Side-chain changes in a minibinder for a Sphingomonadales lyase family enzyme

The starting design is a helical minibinder of 90 residues, modelled against a patch of strands and loops on a catechol 2,3-dioxygenase-like lactoylglutathione lyase family enzyme from Sphingomonadales.

Target sequence, possibly one domain of the enzyme: MFSHSFLGTNDVDKSRAFYTSVMTALGHTTAVPLPHGTAFPSAAGALVVAKPANGEAHTVSNGHTLGFKASDSAAVDAWHAAGIANGGTSEGEPGVRVNSPGQQYGAYLRDPDGNKICAFAPNPGT

Starting binder sequence: SKEAMLARFNSRNKSEQRGFVRNFGIALLVEYEFIMRDHGIEPDEKFFEREYQKAVRKFERTGNISEFFDDAGDAVDIAVDAGKAAKAKQ

Predicted complex (target, then binder):
């Protein structure tokens, strides 16, 4: 479906530390340093986290959430814990999302730049 | 580490390996574009893609992922140098 996604940052070092940790929890261990950011290529696509191409400061897009696939609930738990340990904040603790389609297991974070992200896995009860 | 990255790559089937190699090219295209813009040069994406595909085709023949990472880095350097040389002649 998606080729890649681009998230903005104003602090490449903090962003790299945060995303390296949370992407490792999802099994994405390749991090490519860029002049103004970091890329995380995978077989399914790529995440780029970098300073905006126009040279202006990154700002948070209201209503935007980027969702990651996680293999199981343990990966979601590890992803959320890694984010909090590395400069992120919780926007929703790991758990079954009873109001979501399929009642999947998920969690939400804000990265160090305030971007909203989530990780979702199959419900462990199924 | 390089050993862990190589082990994870080698655990993939052939379709997944091709997908990874393609998407790694997105990362290096972005790198190339940042370098060119920092030098005030319009990126030549077709030229970069041709150089990158040389690394991809060699990987498809040899299966050597460690050599591929070196060759892919060389593609960036070649494209950067070509852009600087073309600007110097304007």

All structures and effects on binding here are a prediction model's estimates, and none has been measured.

The binder's second helix supplies most of the interface. Its Phe20, Phe24, Ala27, Val30 and Phe34 lie along a largely nonpolar target surface that includes Thr30, Val32, Leu34, Pro35 and Pro41. Binder Asn23 hydrogen bonds to the backbone of target Ser42 and Ala43, and binder Asp38 to target His36. From the first helix, Met5 and Arg8 reach the target loop holding Thr29 and Thr30.

The first candidate, Phe20Asp/Leu28Val/Glu31Asp, ranks worse than the start. Binder Phe20 originally rests on target Thr30, Pro41 and Ser42, binder Leu28 grazes target Val32, and binder Glu31 lies against target Leu34 and Pro35. The variant cannot be placed reliably. Trading a packed ring for a small charged group is a plausible cost, but the three changes cannot be separated.

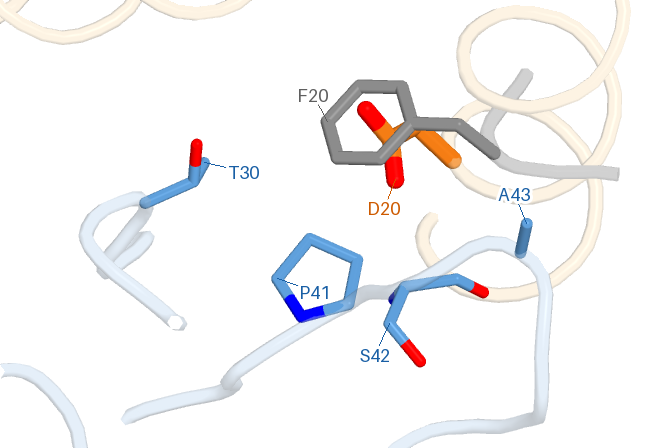
Phe20Asp near target Thr30, Pro41, Ser42 and Ala43, with the old side chain gray, the new one orange and target residues blue. In every panel, a dashed line is a polar contact in that particular model; the text goes by what most predictions agree on, which may be fewer bonds.

Gly73Tyr leaves predicted affinity about the same. The glycine, in the binder's fourth helix, has no stable contact with the target, and the modelled complex is too uncertain to say where the tyrosine goes. The start remains the best design so far.

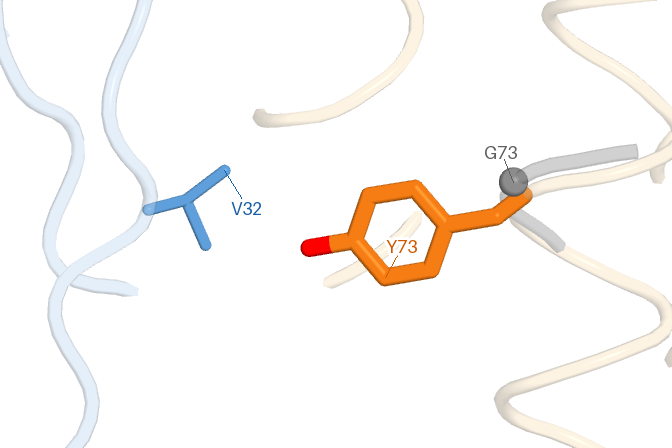
Gly73Tyr, shown with target Val32.

Arg8Glu/Gly73Tyr outperforms the start in silico, and both changes are carried forward. Where binder Arg8 hydrogen bonds only to target Thr29, the glutamate bonds to the side chains and backbone of target Thr29 and Thr30 and leans on target His28. A carboxylate suits a loop offering hydroxyl and amide donors. Binder Tyr73 just brushes target Val32. Since the tyrosine alone makes little difference, the glutamate probably drives the gain, though it may need the tyrosine present.

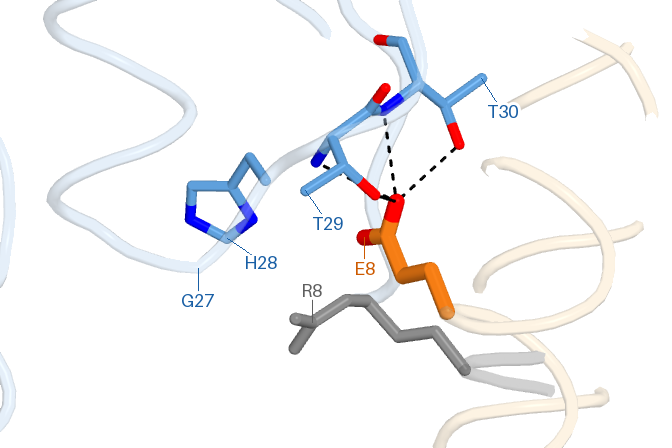
Arg8Glu beside the target loop from Gly27 to Thr30.

With Asn23Tyr/Phe24Ala/Phe34Val, predicted affinity decreases sharply. The changes remove the amide that bonds to the backbone of target Ser42 and Ala43, the ring covering target Val32 and Pro41, and the ring beside target Leu34 and Pro35. No dependable bound arrangement emerges. Lost packing and hydrogen bonding could both contribute, in unknown shares.

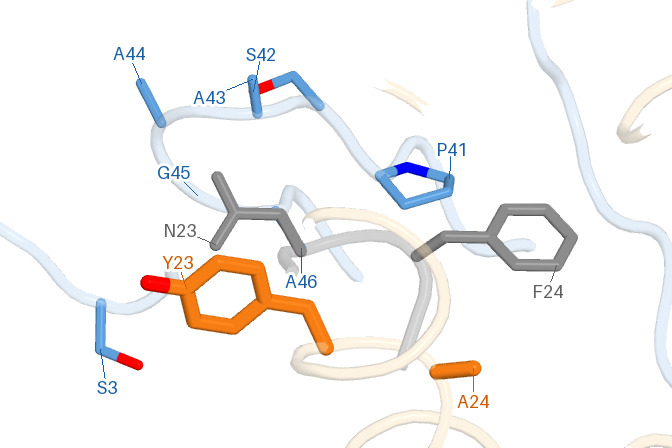
Asn23Tyr and Phe24Ala, with target Ser3 and the stretch from Pro41 to Ala46.

Glu31Arg is predicted to strengthen binding greatly, and this candidate becomes the best design so far. The glutamate at this point touches only target Leu34. Arginine lies across target Val32 and Leu34 and hydrogen bonds to the backbone of target Pro33. Its likely advantage is that it can donate a hydrogen bond to a backbone carbonyl, which a carboxylate cannot. Elsewhere, binder Ala4 gains contact with target Thr29 and binder Phe24 with target Thr30, while binder Ile26 and Val30 lose some packing.

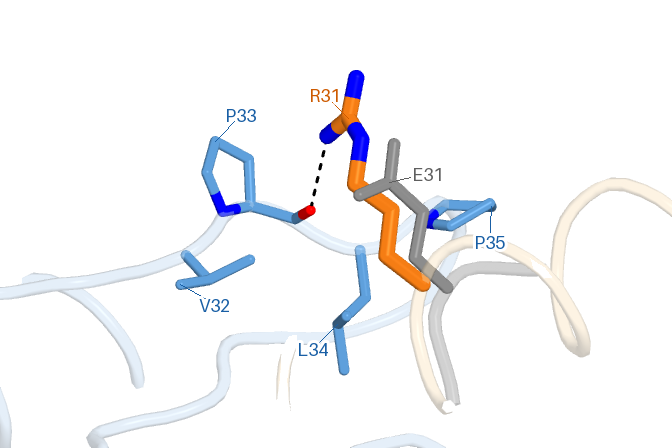
Glu31Arg alongside target Val32, Pro33, Leu34 and Pro35.

Leu28Lys ranks far worse. The lysine sits more closely against target Val32 than the leucine does, while binder Ile26 gains packing with target His4 and binder Ala4 loses it with target Thr29. These shifts do not explain so large a drop, although a charge beside a nonpolar patch may be costly.

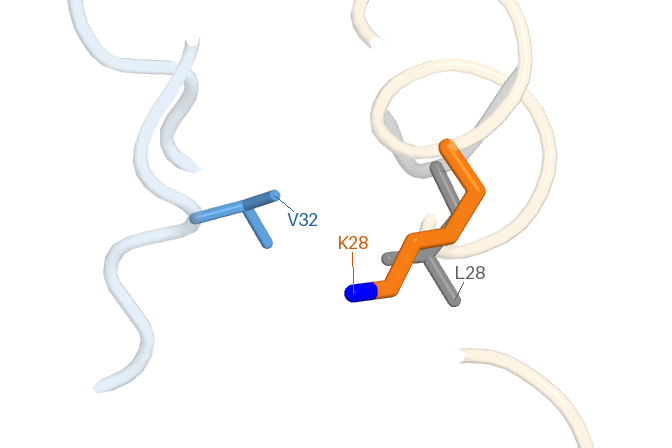
Leu28Lys next to target Val32.

Ala27Tyr is predicted to be very harmful. The alanine's methyl group fits against target Val32 and Pro41 in the middle of the interface, and with tyrosine the binder has no trustworthy placement. The likely reason is that a large ring has no room where the helix runs so close to the target strands.

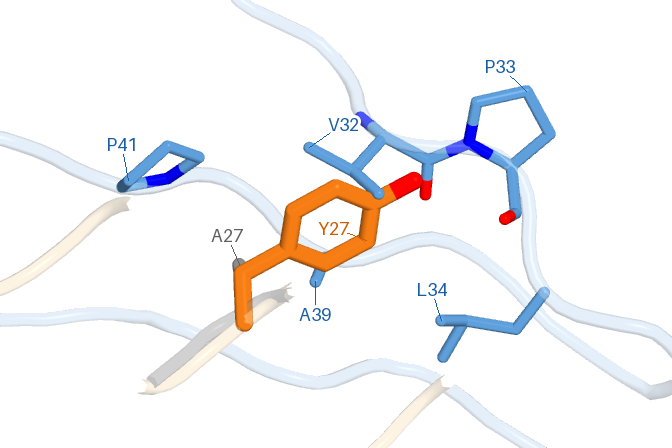
Ala27Tyr laid onto the earlier design's pose, with target Val32, Leu34, Ala39 and Pro41.

Ala4Ser/Phe34Tyr/Asp38Ala underperforms by a wide margin in silico. Binder residue 4 still touches target Thr29 but loses its backbone hydrogen bond there. The ring at binder position 34 leaves target Leu34 and Ala50 to lie on target Pro35 and His36, and binder Ala38 cannot keep the bond to that histidine. Any of these losses could matter.

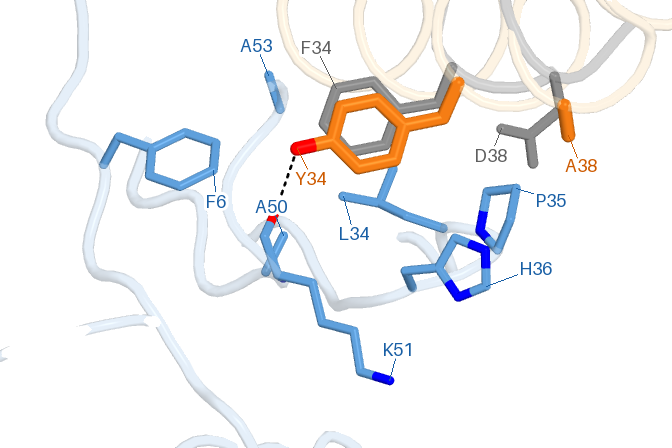
Phe34Tyr and Asp38Ala among target Phe6, Leu34, Pro35, His36 and Ala50.

Predicted affinity decreases with Ile35Tyr/Asp38Gln. Either side chain at binder position 35 rests on target Pro35. The glutamine also settles against that proline, without the aspartate's hydrogen bond to target His36. That missing bond is the most visible cost, though the bulkier tyrosine may share responsibility.

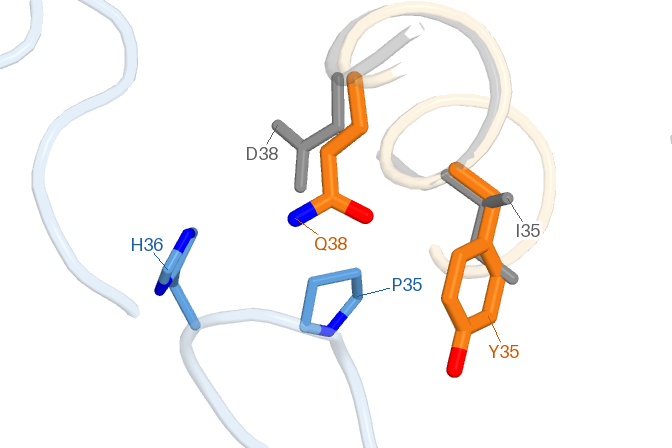
Asp38Gln and Ile35Tyr near target Pro35 and His36.

Phe24Tyr/Asp38Asn is predicted to weaken binding. The tyrosine keeps the ring's contacts with target Thr30, Val32 and Pro41, and binder Leu28 closes onto target Val32. The asparagine, however, only skims target Pro35 and His36. Losing the histidine bond again accompanies a drop, but burying the new tyrosine hydroxyl could also carry a penalty.

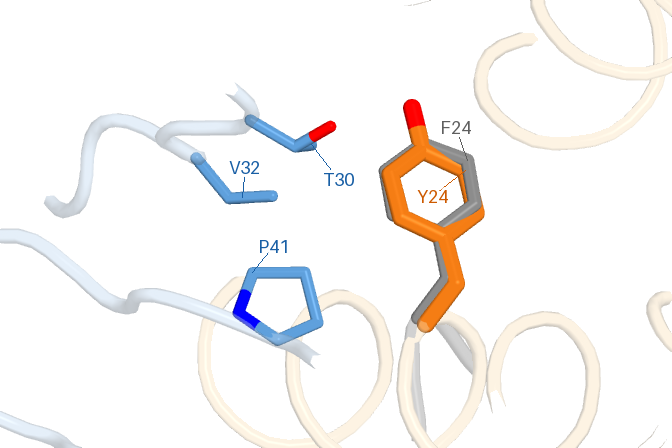
Phe24Tyr against target Thr30, Val32 and Pro41.

The candidate Ala27Val/Phe34His/Phe69Leu ranks worse. The valine adds contact with target Ala39, and the histidine gives up target Ala50 while bonding to the backbone of target His36. Binder residue 69 loses a faint touch on target Thr30, and binder Ala4 and Glu8 lose contact with target Thr29 and His28, respectively. The new contacts may come at the expense of the first helix's fit, though no single change can be blamed.

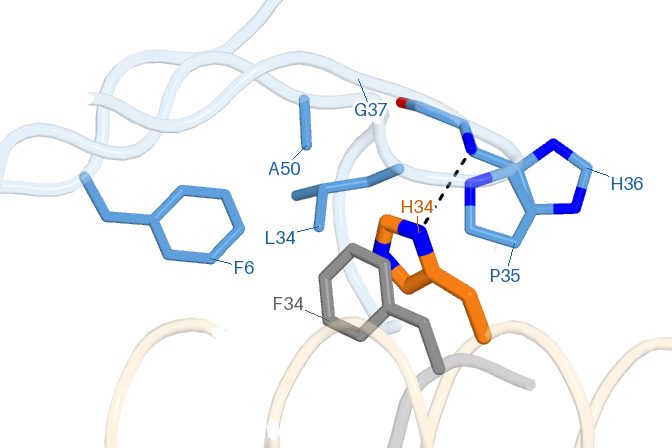
Phe34His with target Phe6, Leu34, Pro35, His36 and Ala50.

Arg31Tyr brings a large decrease in predicted affinity. The ring lies on target Leu34 and Pro35, without the arginine's contact with target Val32 or its bond to the target Pro33 backbone. Binder Ala4, Phe24 and Ile35 also lose packing. Aromatic bulk appears to be a poor substitute for a well-placed hydrogen bond donor.

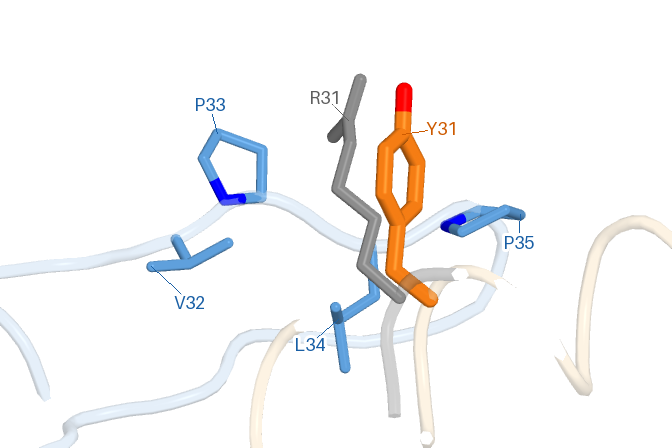
Arg31Tyr beside the target segment from Val32 to Pro35.

Ser66Asp/Lys84Ile/Ala85Lys is predicted to be harmless but offers no gain, and it is not kept. None of these fourth-helix positions holds a lasting contact with the target before or after, which fits the level result. Binder Val30 regains contact with target Val48, to no evident benefit.

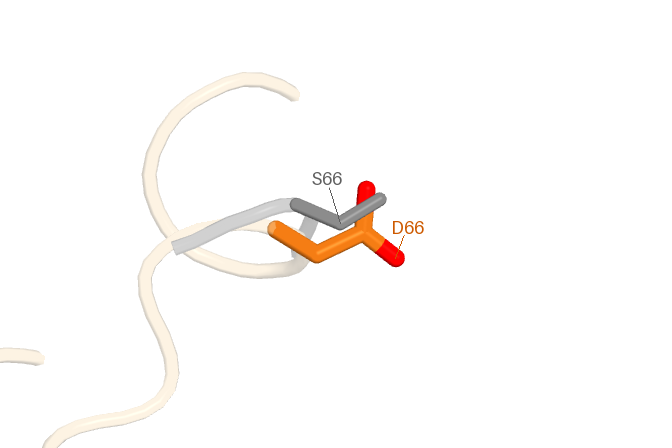
Ser66Asp, with no target residue close enough to be drawn.

Ile26Val/Leu28Lys/Arg31Met underperforms the best design so far in silico. The valine meets target His4 and Ala46, and the lysine scarcely reaches target Val32. Methionine keeps contact with target Leu34 but cannot donate the bond to target Pro33, and binder Ala4, Phe24 and Ala27 lose some packing. The drop is smaller than with Leu28Lys alone, so it cannot be pinned on the methionine, and the contacts do not settle why it is milder.

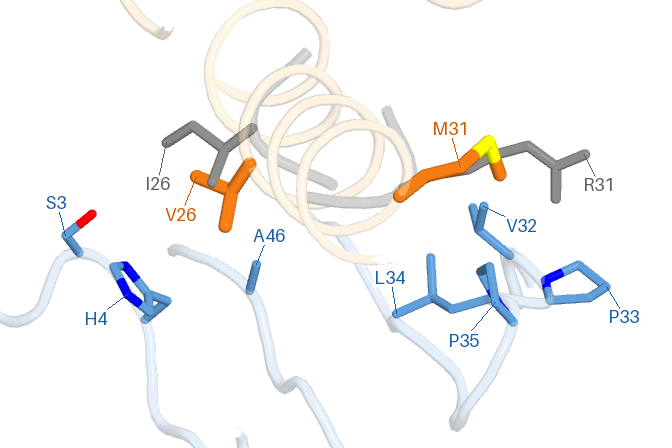
Arg31Met and Ile26Val, with target His4, Val32, Pro33, Leu34 and Ala46.

Ala4Glu ranks about the same and is set aside. Both residues touch target Thr29 and hydrogen bond to it through the binder's backbone, which probably explains why the swap matters so little.

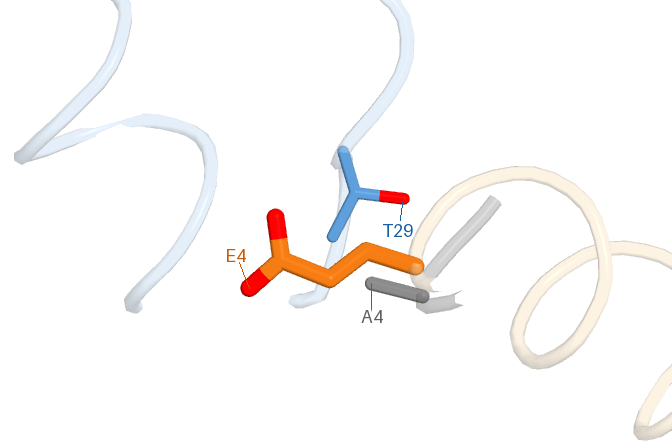
Ala4Glu next to target Thr29.

Met5Gln/Ala27Phe is predicted to weaken binding severely. Beforehand, binder Met5 rests on target Thr30 and binder Ala27 on target Val32 and Pro41. Afterwards, the complex is too uncertain to read. The resemblance to Ala27Tyr suggests crowding by the ring, although the glutamine's effect is not isolated.

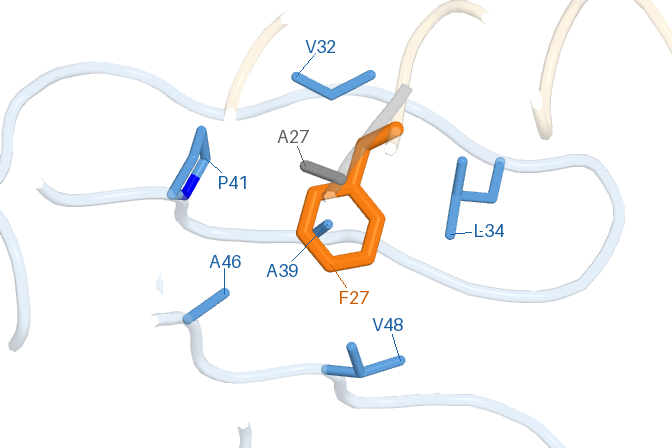
Ala27Phe among target Val32, Leu34, Ala39, Pro41, Ala46 and Val48.

Predicted affinity increases with Ala4Glu/Arg12Tyr/Ile65Val, and all three changes are kept. In a binder loop, Arg12 hardly reaches target Gly27, whereas the tyrosine settles onto target Ala43. Binder Glu4 preserves the contacts with target Thr29, and binder residue 65 stays off the interface. With Ala4Glu neutral alone, a ring covering the target's alanine methyl is a reasonable explanation, but an effect of Ile65Val or of the combination remains possible.

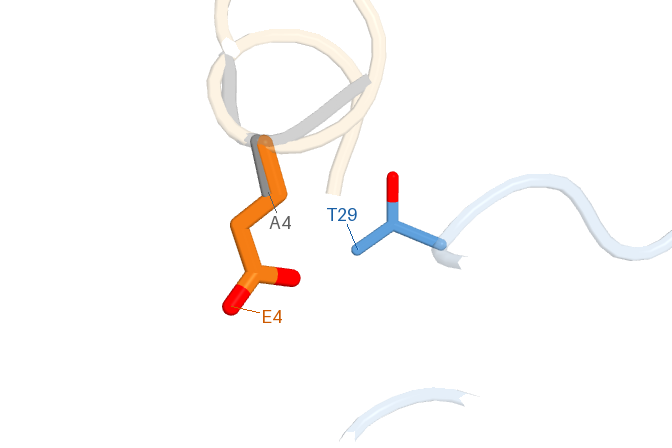
Ala4Glu in this candidate, shown with target Thr29.

Met5Tyr/Arg31Gln ranks about level with the best design so far and is not adopted. The tyrosine retains the methionine's backbone bond to target Thr29 and its packing against target Thr30. Glutamine reproduces the arginine's contacts with target Val32 and Leu34 and its bond to the target Pro33 backbone, while binder Leu28 gains packing with target Val32. This suggests that a flexible donor matters more than positive charge at binder position 31.

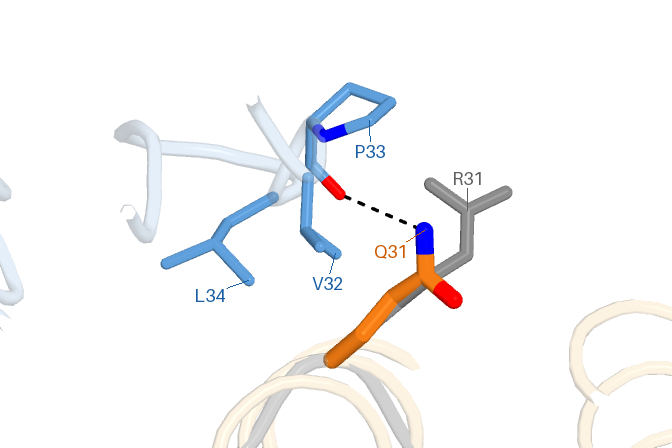
Arg31Gln alongside target Val32, Pro33 and Leu34.

The best design overall carries Ala4Glu/Arg8Glu/Arg12Tyr/Glu31Arg/Ile65Val/Gly73Tyr. It ranks far better than the start, and its interface is predicted with confidence.

Its sequence: SKEEMLAEFNSYNKSEQRGFVRNFGIALLVRYEFIMRDHGIEPDEKFFEREYQKAVRKFERTGNVSEFFDDAYDAVDIAVDAGKAAKAKQ

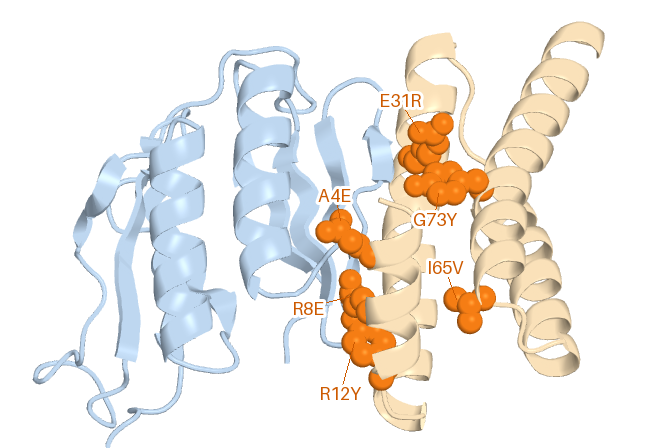
The whole final complex, with the target pale blue, the binder pale orange and side chains that differ from the start as orange spheres.

Against this target, the predictions favor a helix with a nonpolar face and hydrogen bonding groups along its edges. Binder Phe20 and Phe24 cover the surface around target Thr30 and Pro41, a small residue such as binder Ala27 fits against target Val32, and binder Val30, Phe34 and Ile35 cover the region of target Leu34 and Pro35. Binder Asn23 and Asp38 flank this face, bonding to the target backbone at Ser42 and Ala43 and to target His36, respectively. Support for keeping the phenylalanines and these two polar residues comes from their contacts and from combined changes only.

The clearest polar preference is at binder position 31, for a flexible donor that reaches the backbone of target Pro33, meaning arginine or apparently glutamine. The predictions also favor glutamate at binder position 8, facing the loop around target Thr29, and possibly tyrosine at binder position 12, over target Ala43. Binder positions 4 and 5 and the outlying fourth-helix sites appear more tolerant. On the binder, the predictions argue against a large ring at position 27, lysine at 28 and tyrosine or an acidic residue at 31, and more tentatively against replacing Asp38 or making the interface phenylalanines smaller or more polar.